The target is a type II toxin-antitoxin system RelE/ParE family toxin from Gemmataceae.

Target sequence: MSYAVVWAPTAERQLAAVWTAAADRAAVTAASAWLDKRLASDPLRFGRPIDSSVHRSGSFDGLGVEFEVIEDDKRVIVHGVFTVP

Starting antibody Fv, with heavy (HC) and light (LC) chains each numbered sequentially: VH: EVQLQESGPSLVKPSQTLSLTCSVTGDSITYYGASWIRKFPGNKLEYMGYINTLGLAYYHPSLKSRISITRDTSKNQYYLQLNSVTTEDTATYYCASSGDDVWGAGTTVTVSS VL: DIVLTQSPATLSVTPGDSVSLSCRASQSVEDYLHWYQQKSHESPRLLIKYTDQSLSGIPSRFSGSGSGTDFTLSINSVETEDFGMYFCQQDYSPIWTFGGGTKLEIK

This is the structural model for those sequences.
Amino acid sequence: MSYAVVWAPTAERQLAAVWTAAADRAAVTAASAWLDKRLASDPLRFGRPIDSSVHRSGSFDGLGVEFEVIEDDKRVIVHGVFTVP
Amino acid sequence: EVQLQESGPSLVKPSQTLSLTCSVTGDSITYYGASWIRKFPGNKLEYMGYINTLGLAYYHPSLKSRISITRDTSKNQYYLQLNSVTTEDTATYYCASSGDDVWGAGTTVTVSS
Amino acid sequence: DIVLTQSPATLSVTPGDSVSLSCRASQSVEDYLHWYQQKSHESPRLLIKYTDQSLSGIPSRFSGSGSGTDFTLSINSVETEDFGMYFCQQDYSPIWTFGGGTKLEIK
């Protein structure tokens, strides 16, 4: 059973800003799809804990996300988006 | 229990546009993504693209110039549009849930004159 | 594109035999390798995700192993319902690909 993936309004705005500024916008779109699918599949194995096992960050192809896993609701909330050098 | 079902024409003529619908029951698609996959004669599978929970679509580069994947959350449906089809687009088309763990039954599309 | 090469193309066995199906990637996919089963007239069914994680409801006779470029799906004591096609798939790269498949058939 897949997790629901919810991008908080702040994270959506940050993704839009990263996309708008990107030299290769298609790559940002591909990375966001990759991350979304990863979070839907097994979010607790993805990335590294920040301050708990369920508050995590991870990245793919220069795009990073900060997220929270709510196991009781089978839900992931993406709280932030950032670039990774 | 989430279920997916593909629908659309079984026969399309070359140069036309193939349009397919994936109808979802058992849960809302608002916070789930979906994949479109096709199986050619000869048992070859191709991952066509993915639409994420924001409605942003990623496409296989070989299809990028002629594919569109969209959704309508109010109808709980995903859509596939493939332009300028040829006989090489003859395949069984599947939609699958974001974890690729629930698949529709598939719909067979033949591209022929 | 990352090419996944499955071998053998066809594997003929008697029910009760134990078998191994190979998938080799043209470059490392880490553990981002997944296995599907497709029986005649059915949709593909995800069996194993991330190399060795069985999905709920998958019989324990199915197991996965490997890493990097070399992966194996093992079936202990094949049952008659297991005959069909088996595909590996990677989503490590932005271009997601499937292997060519192995047909498991009755001898």

All structures and effects described here were predicted rather than measured, and real binding may differ.

Round 1 tested HC Y50->W. The tyrosine, in CDR-H2, lay against target helix residues A33, D36 and K37 and hydrogen-bonded to D36. Predicted affinity decreased, and the edit was dropped. Tryptophan still touched target A33 and K37 but not D36, and HC Y32 and T53 lost contacts with target Y3 and V5. The larger ring may have displaced its neighbours.

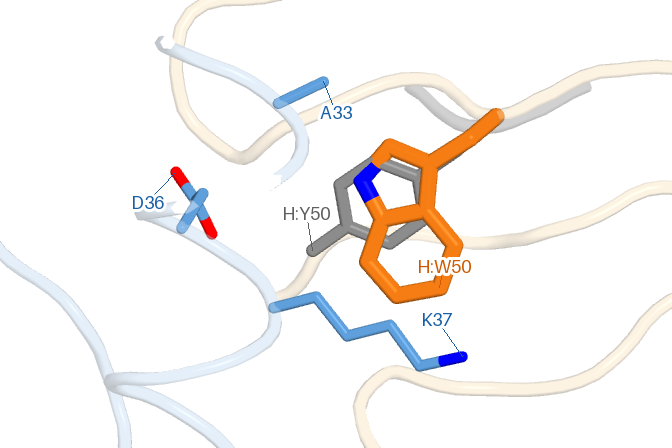
HC Y50->W, with the old side chain in gray, the new one in orange and target A33, D36 and K37 in blue. In every panel, a dashed line is a polar contact in that particular model; only those that persist from model to model count as bonds in the text.

Round 2 made LC P94->A in CDR-L3, where proline rested on target F60. The result was a predicted gain, and this design became the parent sequence. Alanine touched the same residue, so the contacts did not explain the improvement; removing proline may have let the loop settle more comfortably.

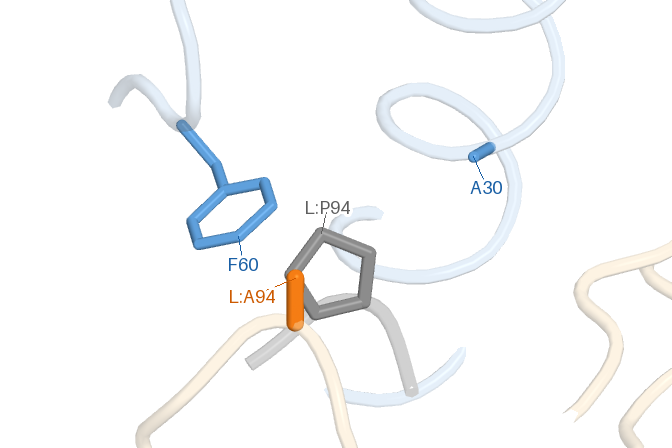
LC P94->A beside target A30 and F60.

In round 3, HC D100->H replaced a CDR-H3 aspartate that formed a salt bridge with target K37. The predicted effect was strongly negative, and aspartate stayed. Histidine touched K37 without pairing with its charge, probably the main cost. Elsewhere, LC D91 lost its bonds to target R38.

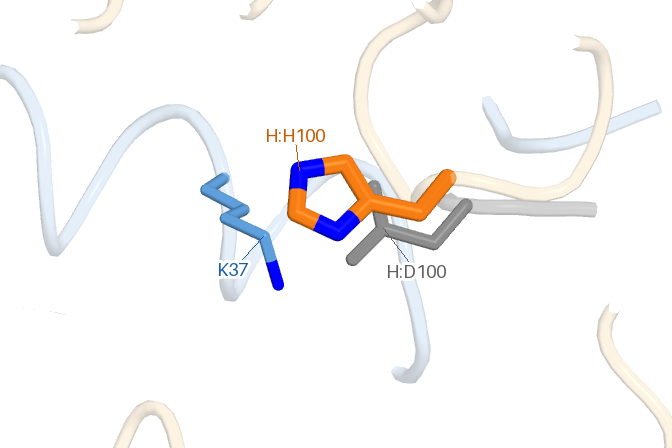
HC D100->H beside target K37.

Round 4 tried LC Y50->S. This CDR-L2 tyrosine hydrogen-bonded to target R38 and S41 and lay against S41, D42 and R45. Predicted affinity was about unchanged, so the parent sequence was kept. Serine hydrogen-bonded to target D42 and, through its backbone, to R45. On this polar patch, the new bonds may have offset the loss of the ring.

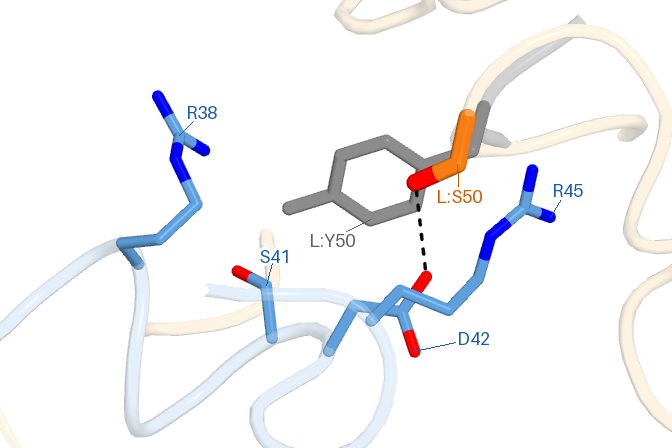
LC Y50->S with target R38, S41, D42 and R45.

Round 5 introduced LC W96->I in CDR-L3, where tryptophan contacted target W34 and K37. The edit was predicted to diminish binding and was set aside. Isoleucine reached only K37, and HC Y50 no longer packed against target D36. In these surroundings, the smaller side chain probably left a looser fit along the helix.

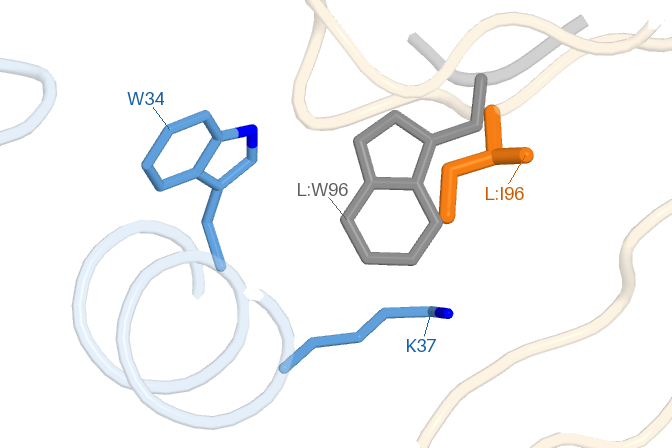
LC W96->I with target W34 and K37.

The edit in round 6 was LC Y92->H, at a tyrosine that only grazed target W34 and F60. Its predicted effect was neutral, and it was not kept. Histidine made equally faint contact, suggesting that neither side chain contributed much.

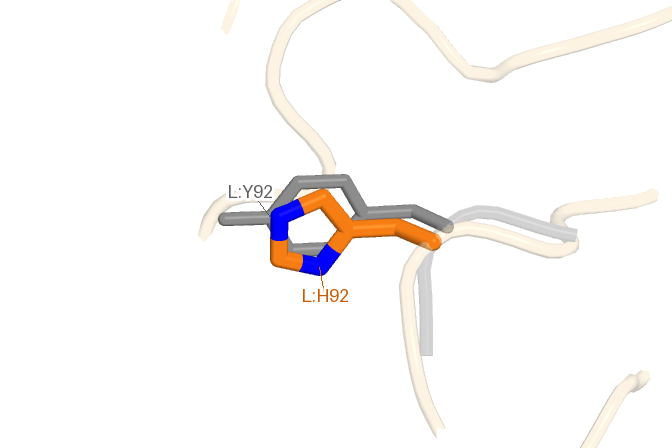
LC Y92->H, with no target residue near enough to be drawn.

Round 7 tested HC N52->R in CDR-H2, where asparagine sat against target A33 and D36. A predicted loss left the parent sequence in place. Arginine touched target S32 and D36 and hydrogen-bonded to S32, while HC D101 lost a bond to the backbone of target S2. The long, charged side chain may have been hard to fit without shifting other loops.

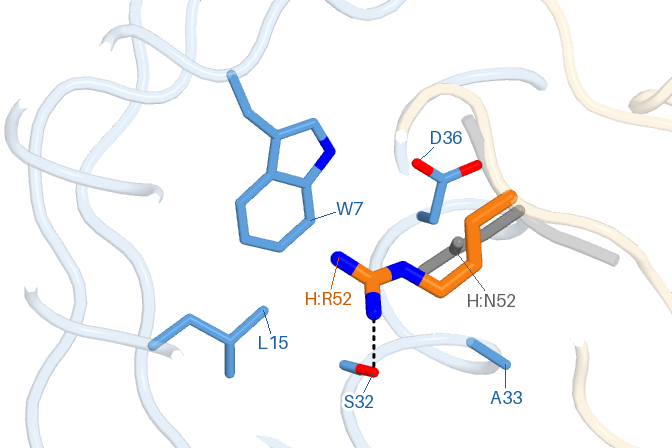
HC N52->R among target W7, L15, S32, A33 and D36.

Round 8 changed the same asparagine, next to target A33 and D36, with HC N52->H. Predicted affinity increased, and the edit joined LC P94->A in the parent sequence. Histidine packed against target W7, S32 and D36 and hydrogen-bonded to the S32 backbone. HC T53 traded its bonds to target V5 and W7 for packing against W7, and HC V2 reached target M1. A compact ring spanning strand and helix probably suited this site better than asparagine or arginine, neither of which contacted W7.

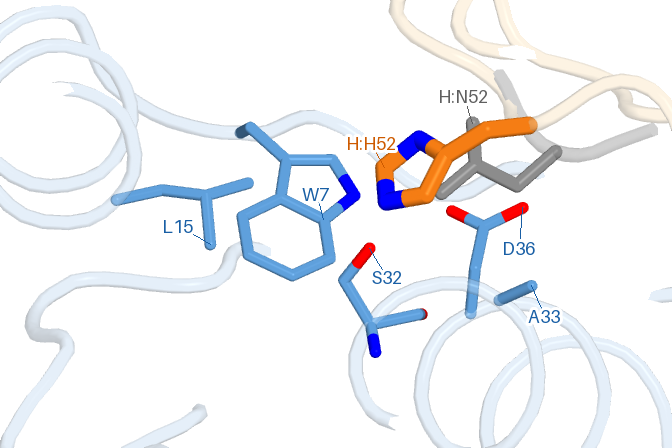
HC N52->H among target W7, L15, S32, A33 and D36.

Round 9 made LC E30->D at a CDR-L1 position with no stable target contact. Predicted binding held level, and glutamate was retained. Aspartate did not engage the target either, and the contact between HC V2 and target M1 disappeared at no evident cost.

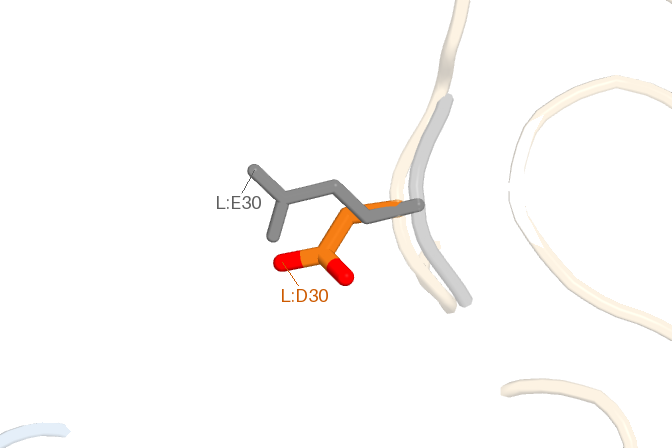
LC E30->D, with no target residue close enough to show.

In round 10, HC D101->S replaced a CDR-H3 aspartate that hydrogen-bonded to target S2. There was neither a predicted gain nor a loss, and the parent sequence stood. Serine only brushed target M1 and S2. A backbone bond to S2 passed from HC G99 to HC S98, so the loop seemed able to hold the target's N-terminus in more than one way.

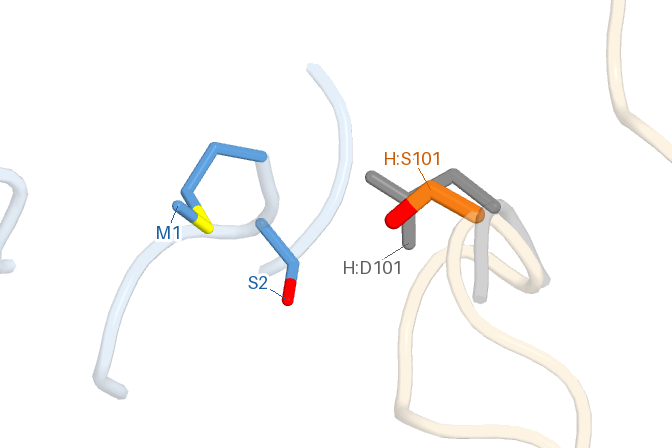
HC D101->S near target M1 and S2.

Round 11 tried HC Y32->L in CDR-H1, where tyrosine lay against target Y3 and A4. Predicted affinity stayed about the same, and the edit was not carried forward. Leucine hardly reached either residue, but HC T53 regained its hydrogen bonds to target V5 and W7, which may have compensated.

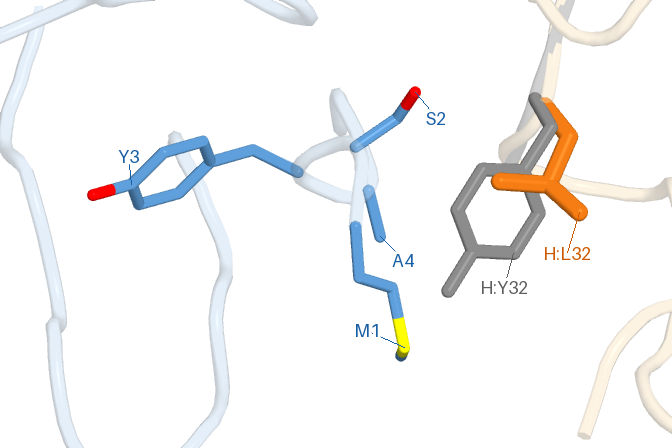
HC Y32->L near target M1, S2, Y3 and A4.

Round 12 applied HC Y50->V to the tyrosine that touched target A33, D36 and K37 and bonded to D36. The complex was predicted to be about as stable as before, and tyrosine stayed. Valine made only slight contact with A33, while HC H52 lost its bond to target S32 and LC W96 its contact with target W34. The contacts did not explain this tolerance, but the tyrosine's bond to D36 appeared dispensable.

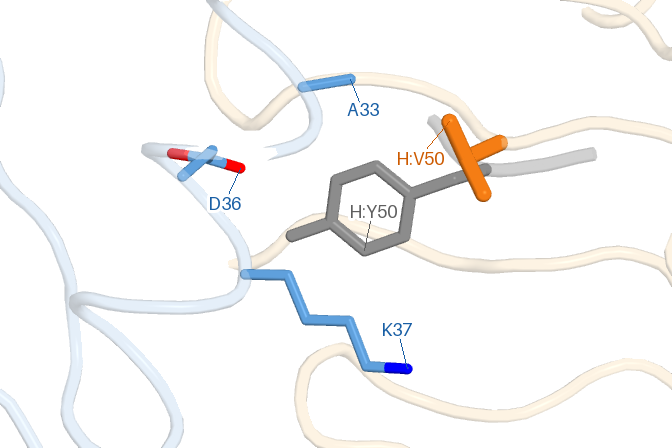
HC Y50->V with target A33, D36 and K37.

Round 13 repeated HC Y50->W, now with HC H52 present and the tyrosine still on target A33, D36 and K37. The edit was predicted to destabilize the complex and was again dropped. Tryptophan kept A33 and K37 and lost D36. Since valine had also lost D36 without penalty, excess bulk was the likelier cause.

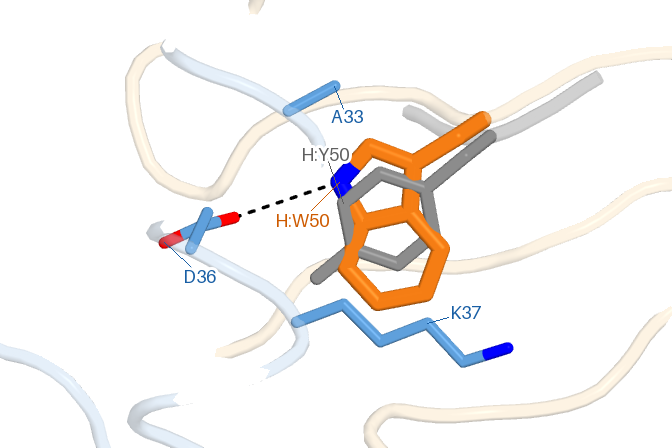
HC Y50->W with target A33, D36 and K37.

Round 14 tested HC T53->Y. This CDR-H2 threonine touched target W7 and hydrogen-bonded to D36 through both side chain and backbone. Predicted affinity decreased sharply, and the parent sequence was kept. Tyrosine lay against target V6 and W7 but made neither bond to D36. HC Y31 also lost target A4, and HC G99 and D101 lost bonds to target S2. The large ring probably pushed the heavy chain away from the target's N-terminal segment.

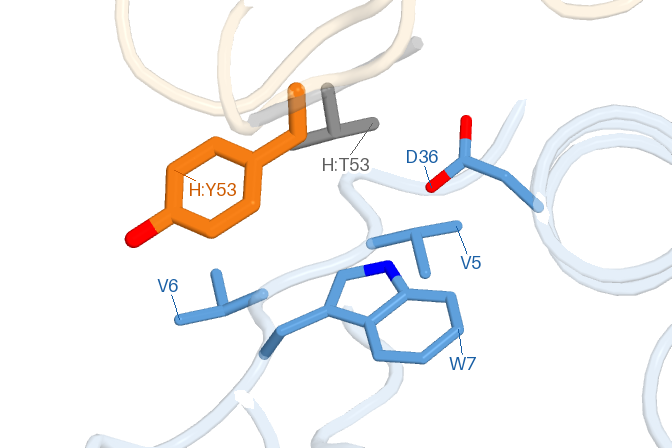
HC T53->Y with target V5, V6, W7 and D36.

Round 15 combined LC D91->S and LC W96->I. The aspartate formed a salt bridge with target R38 and backbone hydrogen bonds to W34 and R38, while the tryptophan contacted target W34 and K37. The pair was predicted to boost binding, and both edits were kept. Serine retained only the backbone bond to W34, and isoleucine touched only K37. HC T53 recovered its bonds to target V5 and W7, although HC V2 and Y31 lost contact with target M1 and A4. Because LC W96->I alone had been a predicted loss in an earlier parent sequence, the two smaller residues may together have let the Fv seat differently. LC D91->S was never tested alone, so its share remained unknown.

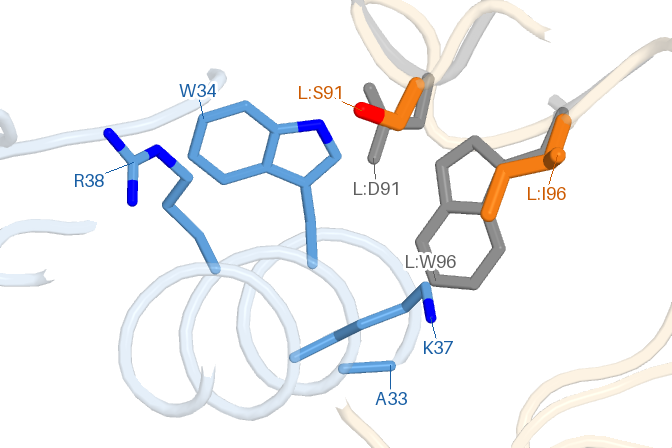
LC D91->S and LC W96->I with target A33, W34, K37 and R38.

The best design overall carried HC N52->H, LC D91->S, LC P94->A and LC W96->I. It showed a large predicted gain over the start, and its interface was modelled with confidence.

Final sequence: VH: EVQLQESGPSLVKPSQTLSLTCSVTGDSITYYGASWIRKFPGNKLEYMGYIHTLGLAYYHPSLKSRISITRDTSKNQYYLQLNSVTTEDTATYYCASSGDDVWGAGTTVTVSS VL: DIVLTQSPATLSVTPGDSVSLSCRASQSVEDYLHWYQQKSHESPRLLIKYTDQSLSGIPSRFSGSGSGTDFTLSINSVETEDFGMYFCQQSYSAIITFGGGTKLEIK

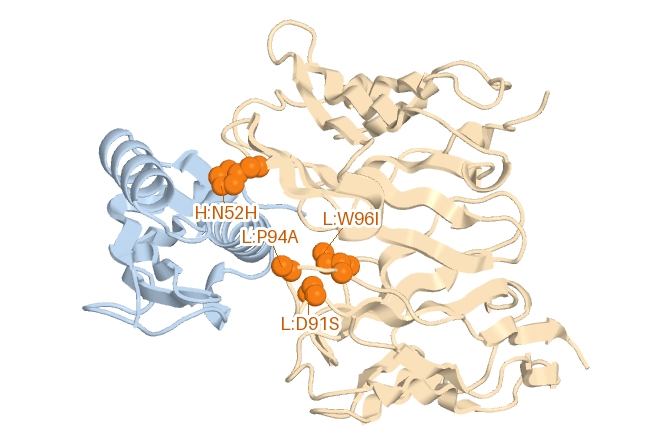
The final complex, with the target in pale blue, the binder in pale orange and side chains that differ from the start as orange spheres.

Overall, the predictions favored a binder spanning the target's N-terminal strand and the helix bearing S32 to R38. The clearest preferences were an acid at HC 100 to pair with target K37, a small hydrogen-bonding residue at HC 53 beside target V5, W7 and D36, and a compact polar ring at HC 52 against target W7 and S32. In CDR-L3, they favored alanine over proline at LC 94, next to target F60, and serine at LC 91 together with isoleucine at LC 96. HC 32 and 101 and LC 30, 50 and 92 each tolerated the one replacement tried, and HC 50 accepted tyrosine or valine. The predictions argued against bulky replacements in CDR-H2 (tryptophan at HC 50, arginine at HC 52, tyrosine at HC 53), against giving up the charge at HC 100, and against shrinking LC W96 on its own.